# Recognition of an ACT domain by a minibinder

An exposed β-strand edge beside a helix poses a mixed chemical problem: backbone groups need hydrogen-bond partners, while nonpolar and charged side chains lie close together. The target here, an ACT domain-containing protein from fabids, presents such a site. All structures and outcomes below come from computation rather than experiment.

Target sequence: MNLVKMVLLQVTVKTLKKGFLINVLLEKNSPGMLVSVLEAFEELGLDVLDARVSCEDSFQLEAVGRESHKNDSVDAQVVKQAVLQAIKKED

Starting minibinder: SIRFVFDGRESLAAYIYVVLRLIARSTEPSGRFILERRRGRRRRRATIRYRKRASGRLELTIRFENLN

The predicted pose of the binder on its target:
């Protein structure tokens, strides 16, 4: 069996003791992609602490963020959906 | 390193976009930008380090700090 798997987009959000670890792997990039994702975090009330980004033809992001005092009901799935929406919007 | 201090009327993301454009135009293979946003007594800093790989890939490390 010859299984060819193409990864066009991978978003994972892991709950940490003090926040979230967010990983994005997207096999495309646009000039506004990083900014769109960071704006999505701000809208959720996440304080991003660190981000590591690699971009050219693909977009890769690893970010650590925590809830600010604005919104205490954010969980990993809400974060994941916000990232997916930000990526979809930049399409 | 290059340092920008502003009154915080715009989002940090908007200024990060400006930094990305500066990096794209720069001939330096690596560097550091410091963005400080002030809004009243609240101060926030973003330290952006970049490296341009030989392939043309841009690598960034961004650290955010609350300074108050």

The binder's fourth strand runs along the target's edge, with Leu58, Leu60, Ile62 and Phe64 pairing through the backbone with target Cys55, Val53, Ala51 and Leu49, respectively. Its first helix rests Ala13 on target Glu39 and Tyr17 on target Pro31 and Val35. Every change is to the binder, and each candidate derives from the current lead, initially this design.

## The outer face of the paired strand

The first candidate combines p.Val18Ile and p.Gly40Arg, away from the interface, with p.Glu59Asp and p.Thr61Arg in the fourth strand. Glu59 only grazes target Val53 and Ser54, and Thr61 target Ala51. The prediction flags a large affinity gain, making this the current lead. Asp59 hydrogen-bonds to target Ser54, while Arg61 packs against target Asp50 and Arg52, forming a salt bridge with the former. These polar contacts probably outweigh repulsion between the arginines, although no change is isolated.

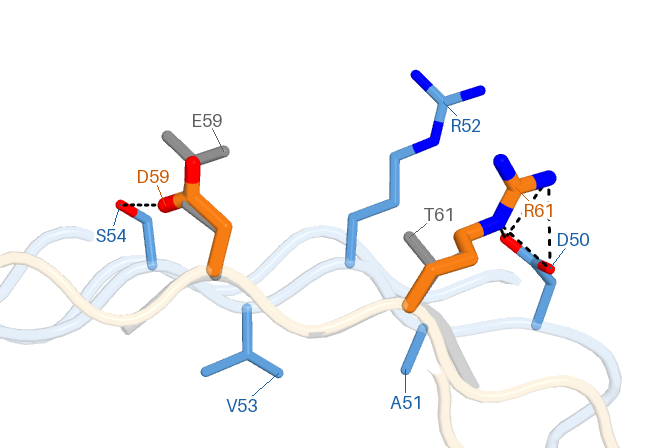
Changes p.Thr61Arg and p.Glu59Asp beside target Asp50, Arg52 and Ser54, with old side chains gray, new ones orange and target residues blue. Only one of the repeated predictions is pictured each time, with dashes for its possible hydrogen bonds; the discussion ignores those that don't recur across predictions.

Next come p.Leu58Phe, p.Leu60Val, p.Arg61Tyr and p.Arg63Tyr. The leucines rest on target Cys55 and Val53, and both arginines form salt bridges with target Asp50. Predicted affinity after these changes is greatly reduced. No reliable binding mode emerges, plausibly because packing and charge pairing are disturbed together.

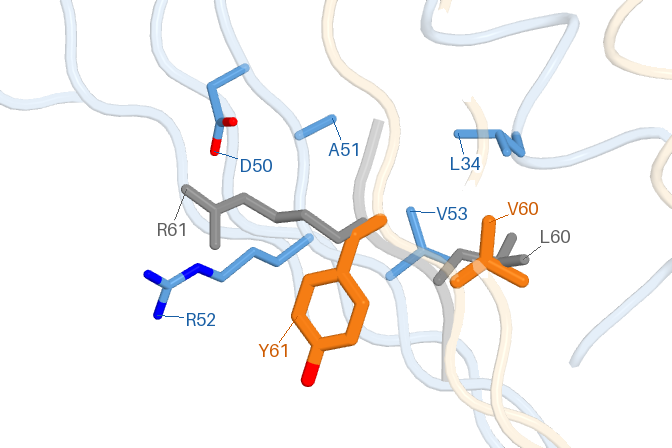
Changes p.Arg61Tyr and p.Leu60Val, overlaid on the lead's pose near target Asp50, Arg52 and Val53.

The pair p.Leu60Gly and p.Phe64Trp replaces side chains that cover target Val53 and target Val48 and Leu49, respectively. Modelled affinity worsens sharply, and the binder cannot be placed with confidence. Glycine may loosen the strand, while tryptophan may be too bulky.

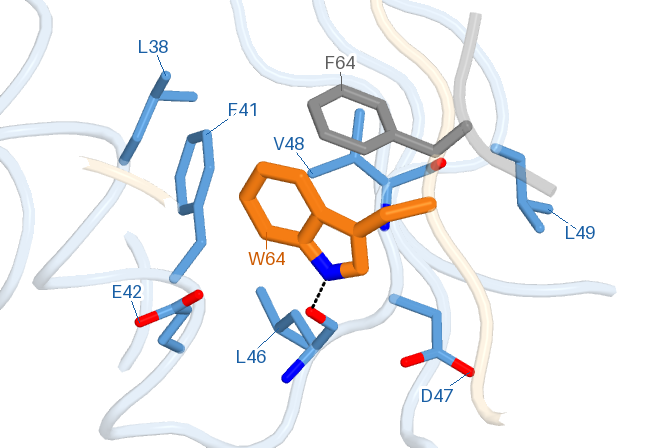
Change p.Phe64Trp among target Leu38, Val48 and Leu49.

Another candidate joins p.Leu12Met, p.Arg49Val and p.Arg53Leu, at positions without stable contacts, to p.Arg61Asp, which removes a partner of target Asp50. In brief, predicted binding is far worse. Asp61 pairs with target Arg52 instead, Met12 brushes target Glu42, and binder Ile16 settles on target Leu38. The new salt bridge may be a poor substitute, though the third-strand changes could also affect the fold.

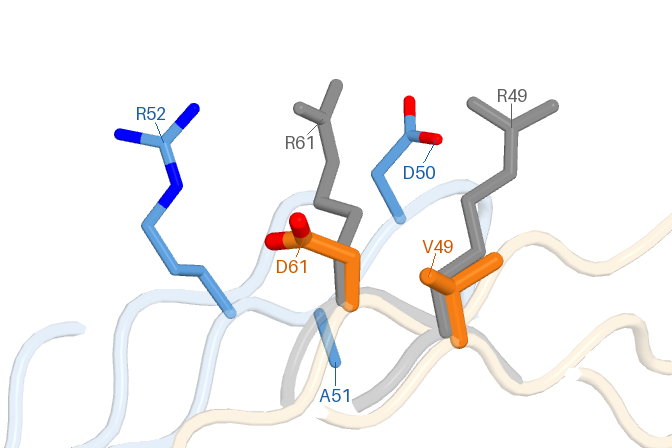
Changes p.Arg61Asp and p.Arg49Val, with target Asp50 and Arg52.

## The strand and its periphery

The changes p.Arg57Gln and p.Leu60Ile affect an arginine touching target Ser54 and Glu56 and the leucine on target Val53. The computed change in binding is a decrease. Gln57 keeps the hydrogen bond to target Ser54 and Ile60 the backbone pairing, but their packing disappears, as does the bond from binder Arg44 to the backbone of target Val48. Side-chain shape therefore seems to matter even when the strands stay paired.

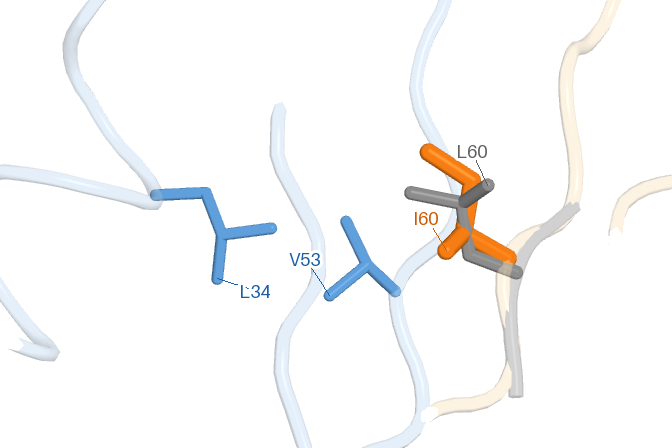
Change p.Leu60Ile beside target Leu34 and Val53.

With p.Asp7Glu, p.Arg39Asp and p.Arg42Glu, the changes fall in a loop and the second and third strands, at residues lacking steady target contact. The prediction signals a loss of affinity. The new residues make no contact either, and binder Arg44 again releases target Val48. Added negative charge near an acidic site could contribute, but the contacts leave the cause uncertain.

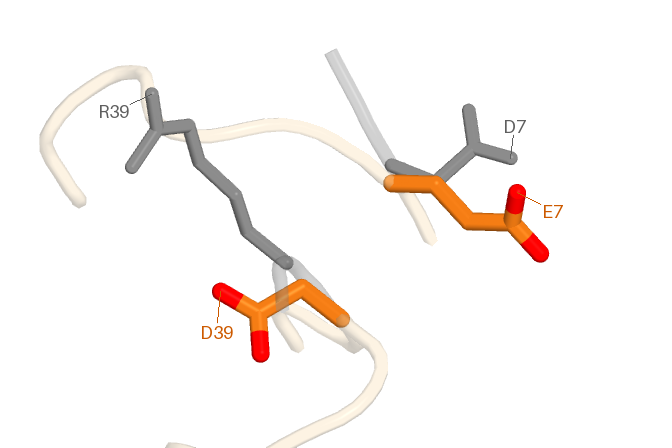
Changes p.Asp7Glu and p.Arg39Asp, with no target residue near enough to draw.

The following candidate carries p.Ile16Phe, p.Arg57Val, p.Asp59Met and p.Leu60Met. Helical Ile16 lightly touches target Leu34 and Leu38, while the strand residues engage target Val53, Ser54 and Glu56. Affinity after these changes is predicted to be much reduced. Phe16 packs against target Leu38, but Val57 and Met59 cannot preserve the hydrogen bonds to target Ser54, and Met60 retains only backbone pairing. Extra helix packing apparently fails to repay those losses.

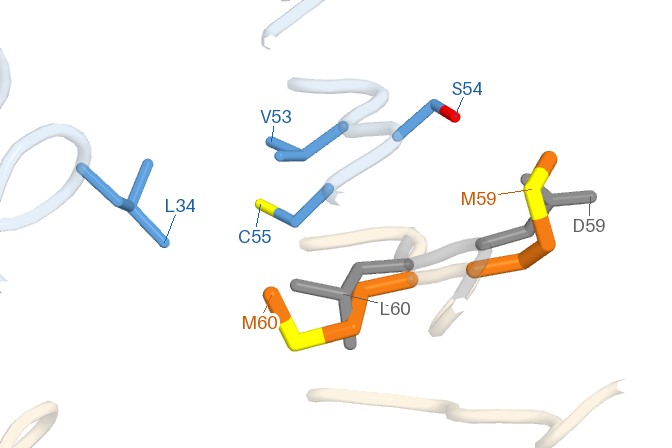
Changes p.Leu60Met and p.Asp59Met near target Leu34, Val53 and Ser54.

## The helical face and neighbouring strands

In p.Tyr17Arg with p.Asp59Gly, the outgoing tyrosine lies on target Val35 and the aspartate bonds to target Ser54. Expected affinity worsens. Arg17 retains the packing and adds a salt bridge to target Glu39, and binder Ser11 bonds to target Glu42. However, neither Gly59 nor binder Arg57 now holds target Ser54, which suggests that the cost lies in the strand.

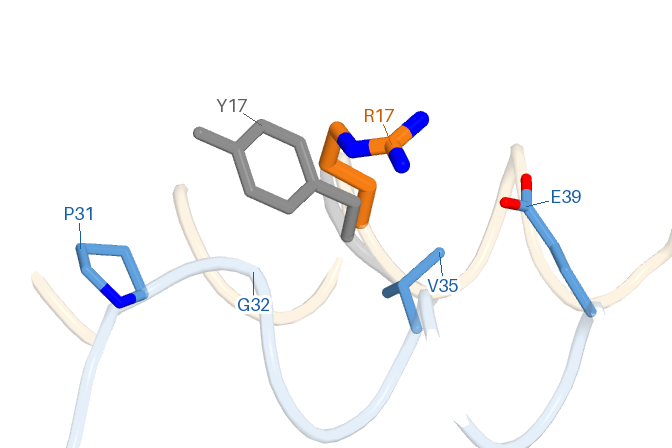
Change p.Tyr17Arg beside target Val35 and Glu39.

The set p.Arg44Asn, p.Asp59Gln, p.Arg61Leu and p.Phe64Met replaces polar partners of target Val48, Ser54 and Asp50, along with the ring on target Val48 and Leu49. Put simply, modelled binding is far worse. Leu61 leans on target Arg52, Met64 on target Leu38 and Val48, and binder Ala13 on target Glu39, while the backbone bond at binder position 64 shifts to target Val48. The replaced residues' polar side-chain contacts vanish, a likely source of the penalty.

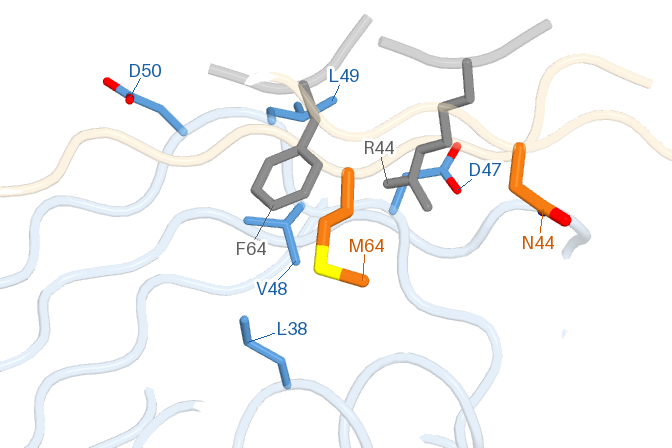
Changes p.Phe64Met and p.Arg44Asn near target Leu38, Val48 and Leu49.

A further candidate combines p.Leu12Met, p.Tyr17Arg and p.Phe33Tyr. Of the old residues, only Tyr17 has a steady partner, target Val35. The prediction flags an affinity gain, and this becomes the current lead. Arg17 again spans target Val35 and Glu39. Target Glu42 bonds to binder Ser11 and the Ala13 backbone and is grazed by Met12, while binder Ala13 also meets target Leu38. This helical network plausibly pays off because binder Asp59 and Arg61 are retained.

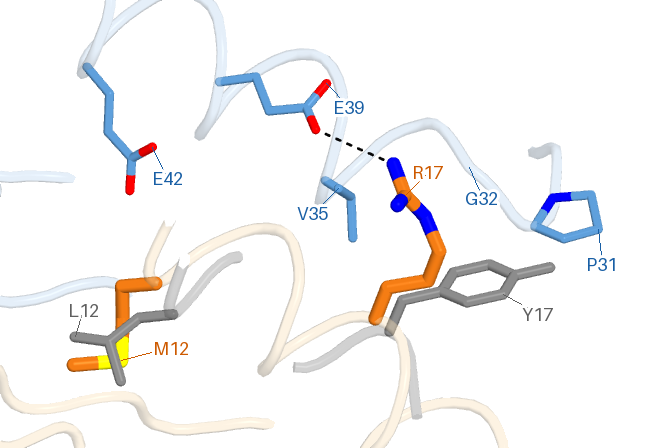
Changes p.Tyr17Arg and p.Leu12Met facing target Val35, Glu39 and Glu42.

Farther along the helix, p.Arg21Asp and p.Ala24Arg alter residues with no lasting target contact. Predicted affinity afterwards is essentially unchanged, and the current lead stays. Neither new residue engages the target, but binder Arg17 loses its bridge to target Glu39, suggesting that this bridge is not decisive alone.

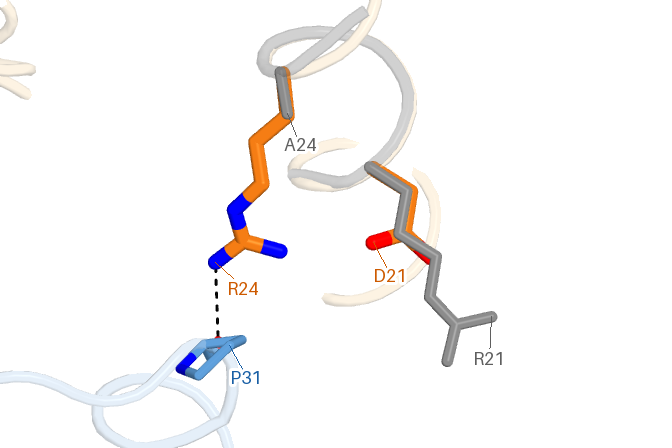
Changes p.Ala24Arg and p.Arg21Asp, with target Pro31.

In the fourth strand, p.Gly56Ala alters a residue skimming target Cys55 and Glu56, and p.Leu60Arg the leucine on target Val53. Computed affinity worsens greatly, with no dependable pose. The probable difficulty is placing a charge against nonpolar target Leu34 and Val53.

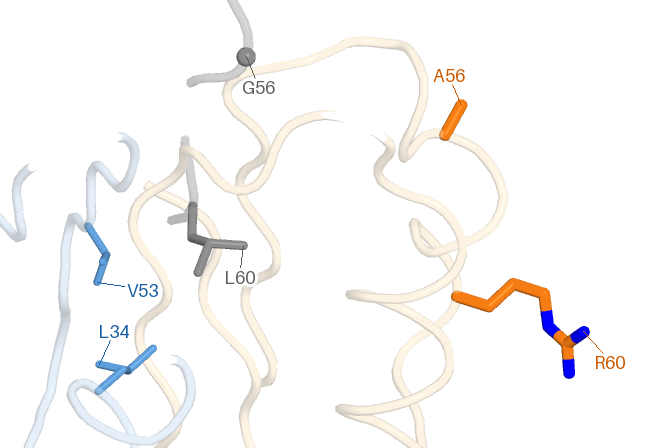
Changes p.Leu60Arg and p.Gly56Ala, overlaid on the lead's pose near target Leu34 and Val53.

The changes p.Arg37Ala and p.Arg42Glu remove arginines of the second and third strands that make no stable target contact. In a word, predicted binding is better, and both are carried into the current lead. No new contact explains the gain. Binder Arg44 even loses its bond to target Val48, so that loss alone is unlikely to account for earlier declines.

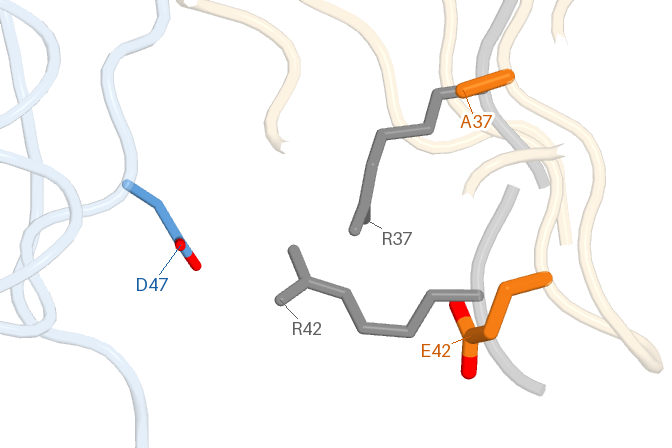
Changes p.Arg42Glu and p.Arg37Ala, with target Asp47.

## Around the target's Leu49 and Asp50

The next candidate pairs p.Ala24Arg and p.Ala54Pro, at noncontacting helix and loop positions, with p.Arg63Pro, at a salt bridge to target Asp50. Computed binding shows a decrease. Arg24 merely brushes target Pro31, and Pro63 target Leu49 and Asp50. Losing the bridge is a likely cause, and proline may also distort the strand.

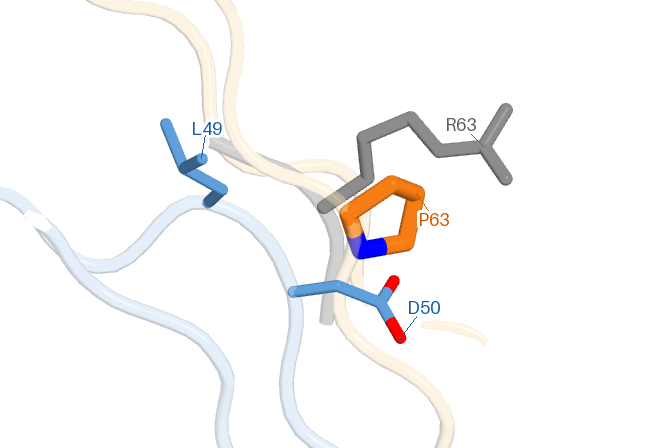
Change p.Arg63Pro beside target Leu49 and Asp50.

Together, p.Arg57Tyr, p.Leu60Ile and p.Phe64His alter contacts along the target's edge, from Glu56 and Ser54 through Val53 to Leu49 and Val48. The prediction points to a large affinity loss, and the complex has no well-defined arrangement. Histidine may be too polar for the phenylalanine's site, compounding the altered shape of Ile60.

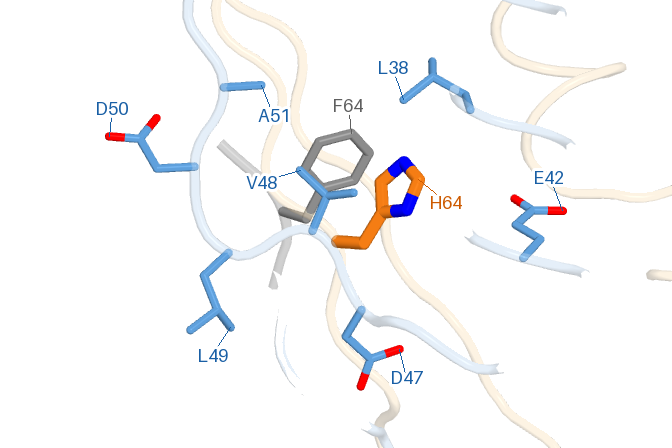
Change p.Phe64His among target Leu38, Val48 and Leu49.

With p.Met12Tyr, p.Arg17Val and p.Arg63Ile, the outgoing methionine grazes target Glu42, and the arginines pair with target Glu39 and Asp50. Expected affinity after these changes is much reduced. Tyr12 makes a backbone hydrogen bond to target Glu42 and Val17 still covers target Val35, but the salt bridges go. Binder Ala13 and Ile16 also stop packing against target Leu38, and Phe64 against target Leu49, suggesting a generally looser fit.

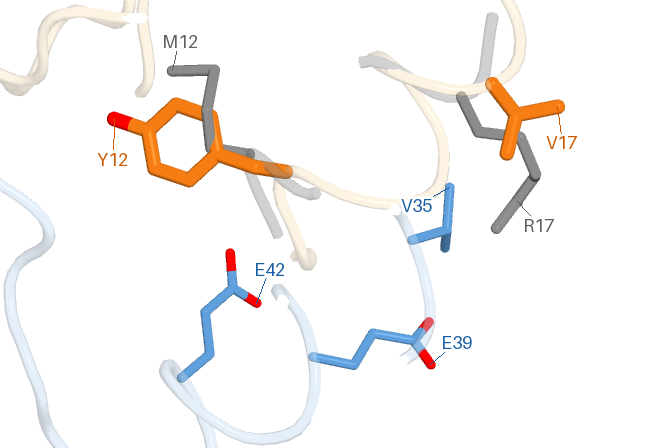
Changes p.Arg17Val and p.Met12Tyr facing target Val35, Glu39 and Glu42.

The combination p.Leu58Lys, p.Leu60Lys and p.Arg63Met replaces the leucines paired with target Cys55 and Val53 and an arginine bridging to target Asp50. Modelled affinity worsens markedly, and no trustworthy pose results. Burying lysine is probably costly, and methionine cannot supply the lost charge pair.

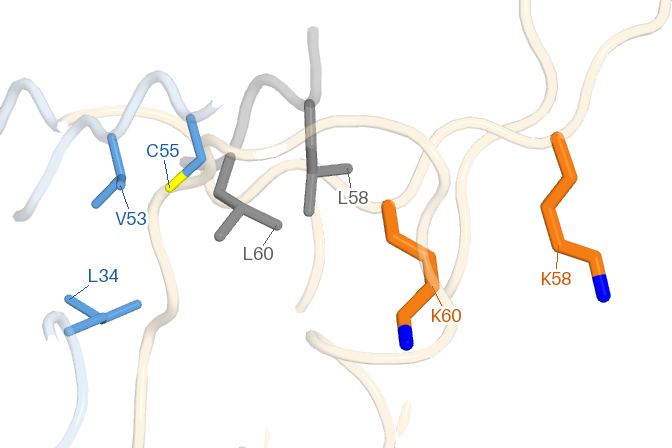
Changes p.Leu60Lys and p.Leu58Lys, overlaid on the lead's pose near target Leu34, Val53 and Cys55.

In p.Met12Leu, p.Leu60Lys and p.Phe64Gln, the old residues respectively skim target Glu42, cover target Val53, and lie on target Val48 and Leu49. The computed change in binding is a large decrease. The binder's placement becomes uncertain, presumably because polar side chains suit these nonpolar surfaces poorly.

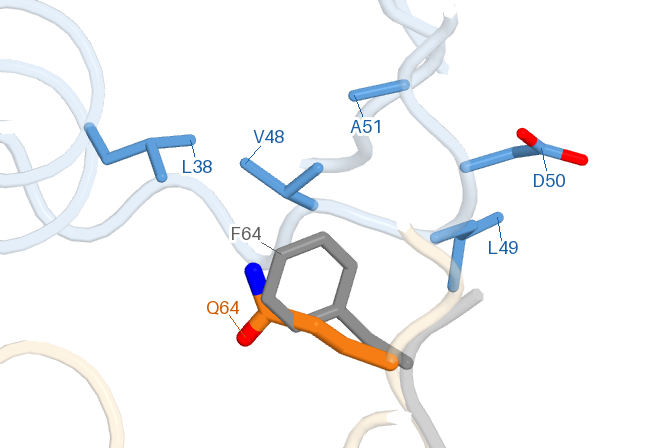
Change p.Phe64Gln, overlaid on the lead's pose near target Leu38, Val48 and Leu49.

## The interface as a whole

The best design carries p.Leu12Met, p.Tyr17Arg, p.Val18Ile, p.Phe33Tyr, p.Arg37Ala, p.Gly40Arg, p.Arg42Glu, p.Glu59Asp and p.Thr61Arg. It is predicted to bind far better than the start, through a confidently modelled interface.

Final sequence: SIRFVFDGRESMAAYIRIVLRLIARSTEPSGRYILEARRRRERRRATIRYRKRASGRLDLRIRFENLN

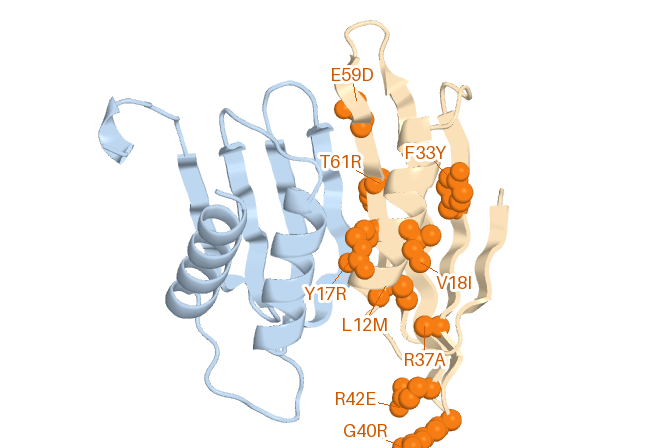
The final complex, with the target pale blue, the binder pale orange and side chains differing from the start as orange spheres.

The predictions favor a binder strand that pairs with the target's edge through positions 58, 60, 62 and 64, with leucine at 60 against target Val53 and phenylalanine at 64 against target Val48 and Leu49. Every candidate altering either residue fares worse, although changes always come in groups and individual roles remain inferences. The intervening positions favor specific polar partners: binder Arg57 and Asp59 for target Ser54, and binder Arg61 and Arg63 for target Asp50.

In and just before the binder helix, the favored arrangement places small Ala13 and nonpolar Ile16 on target Leu38, the hydrogen-bonding Ser11 by target Glu42, and the long, cationic Arg17 across target Val35 and Glu39. The predictions disfavor charge, glycine or altered shape at binder position 60, polar or differently sized replacements at 64, loss of the arginines beside target Asp50, and helix contacts gained at the strand's expense.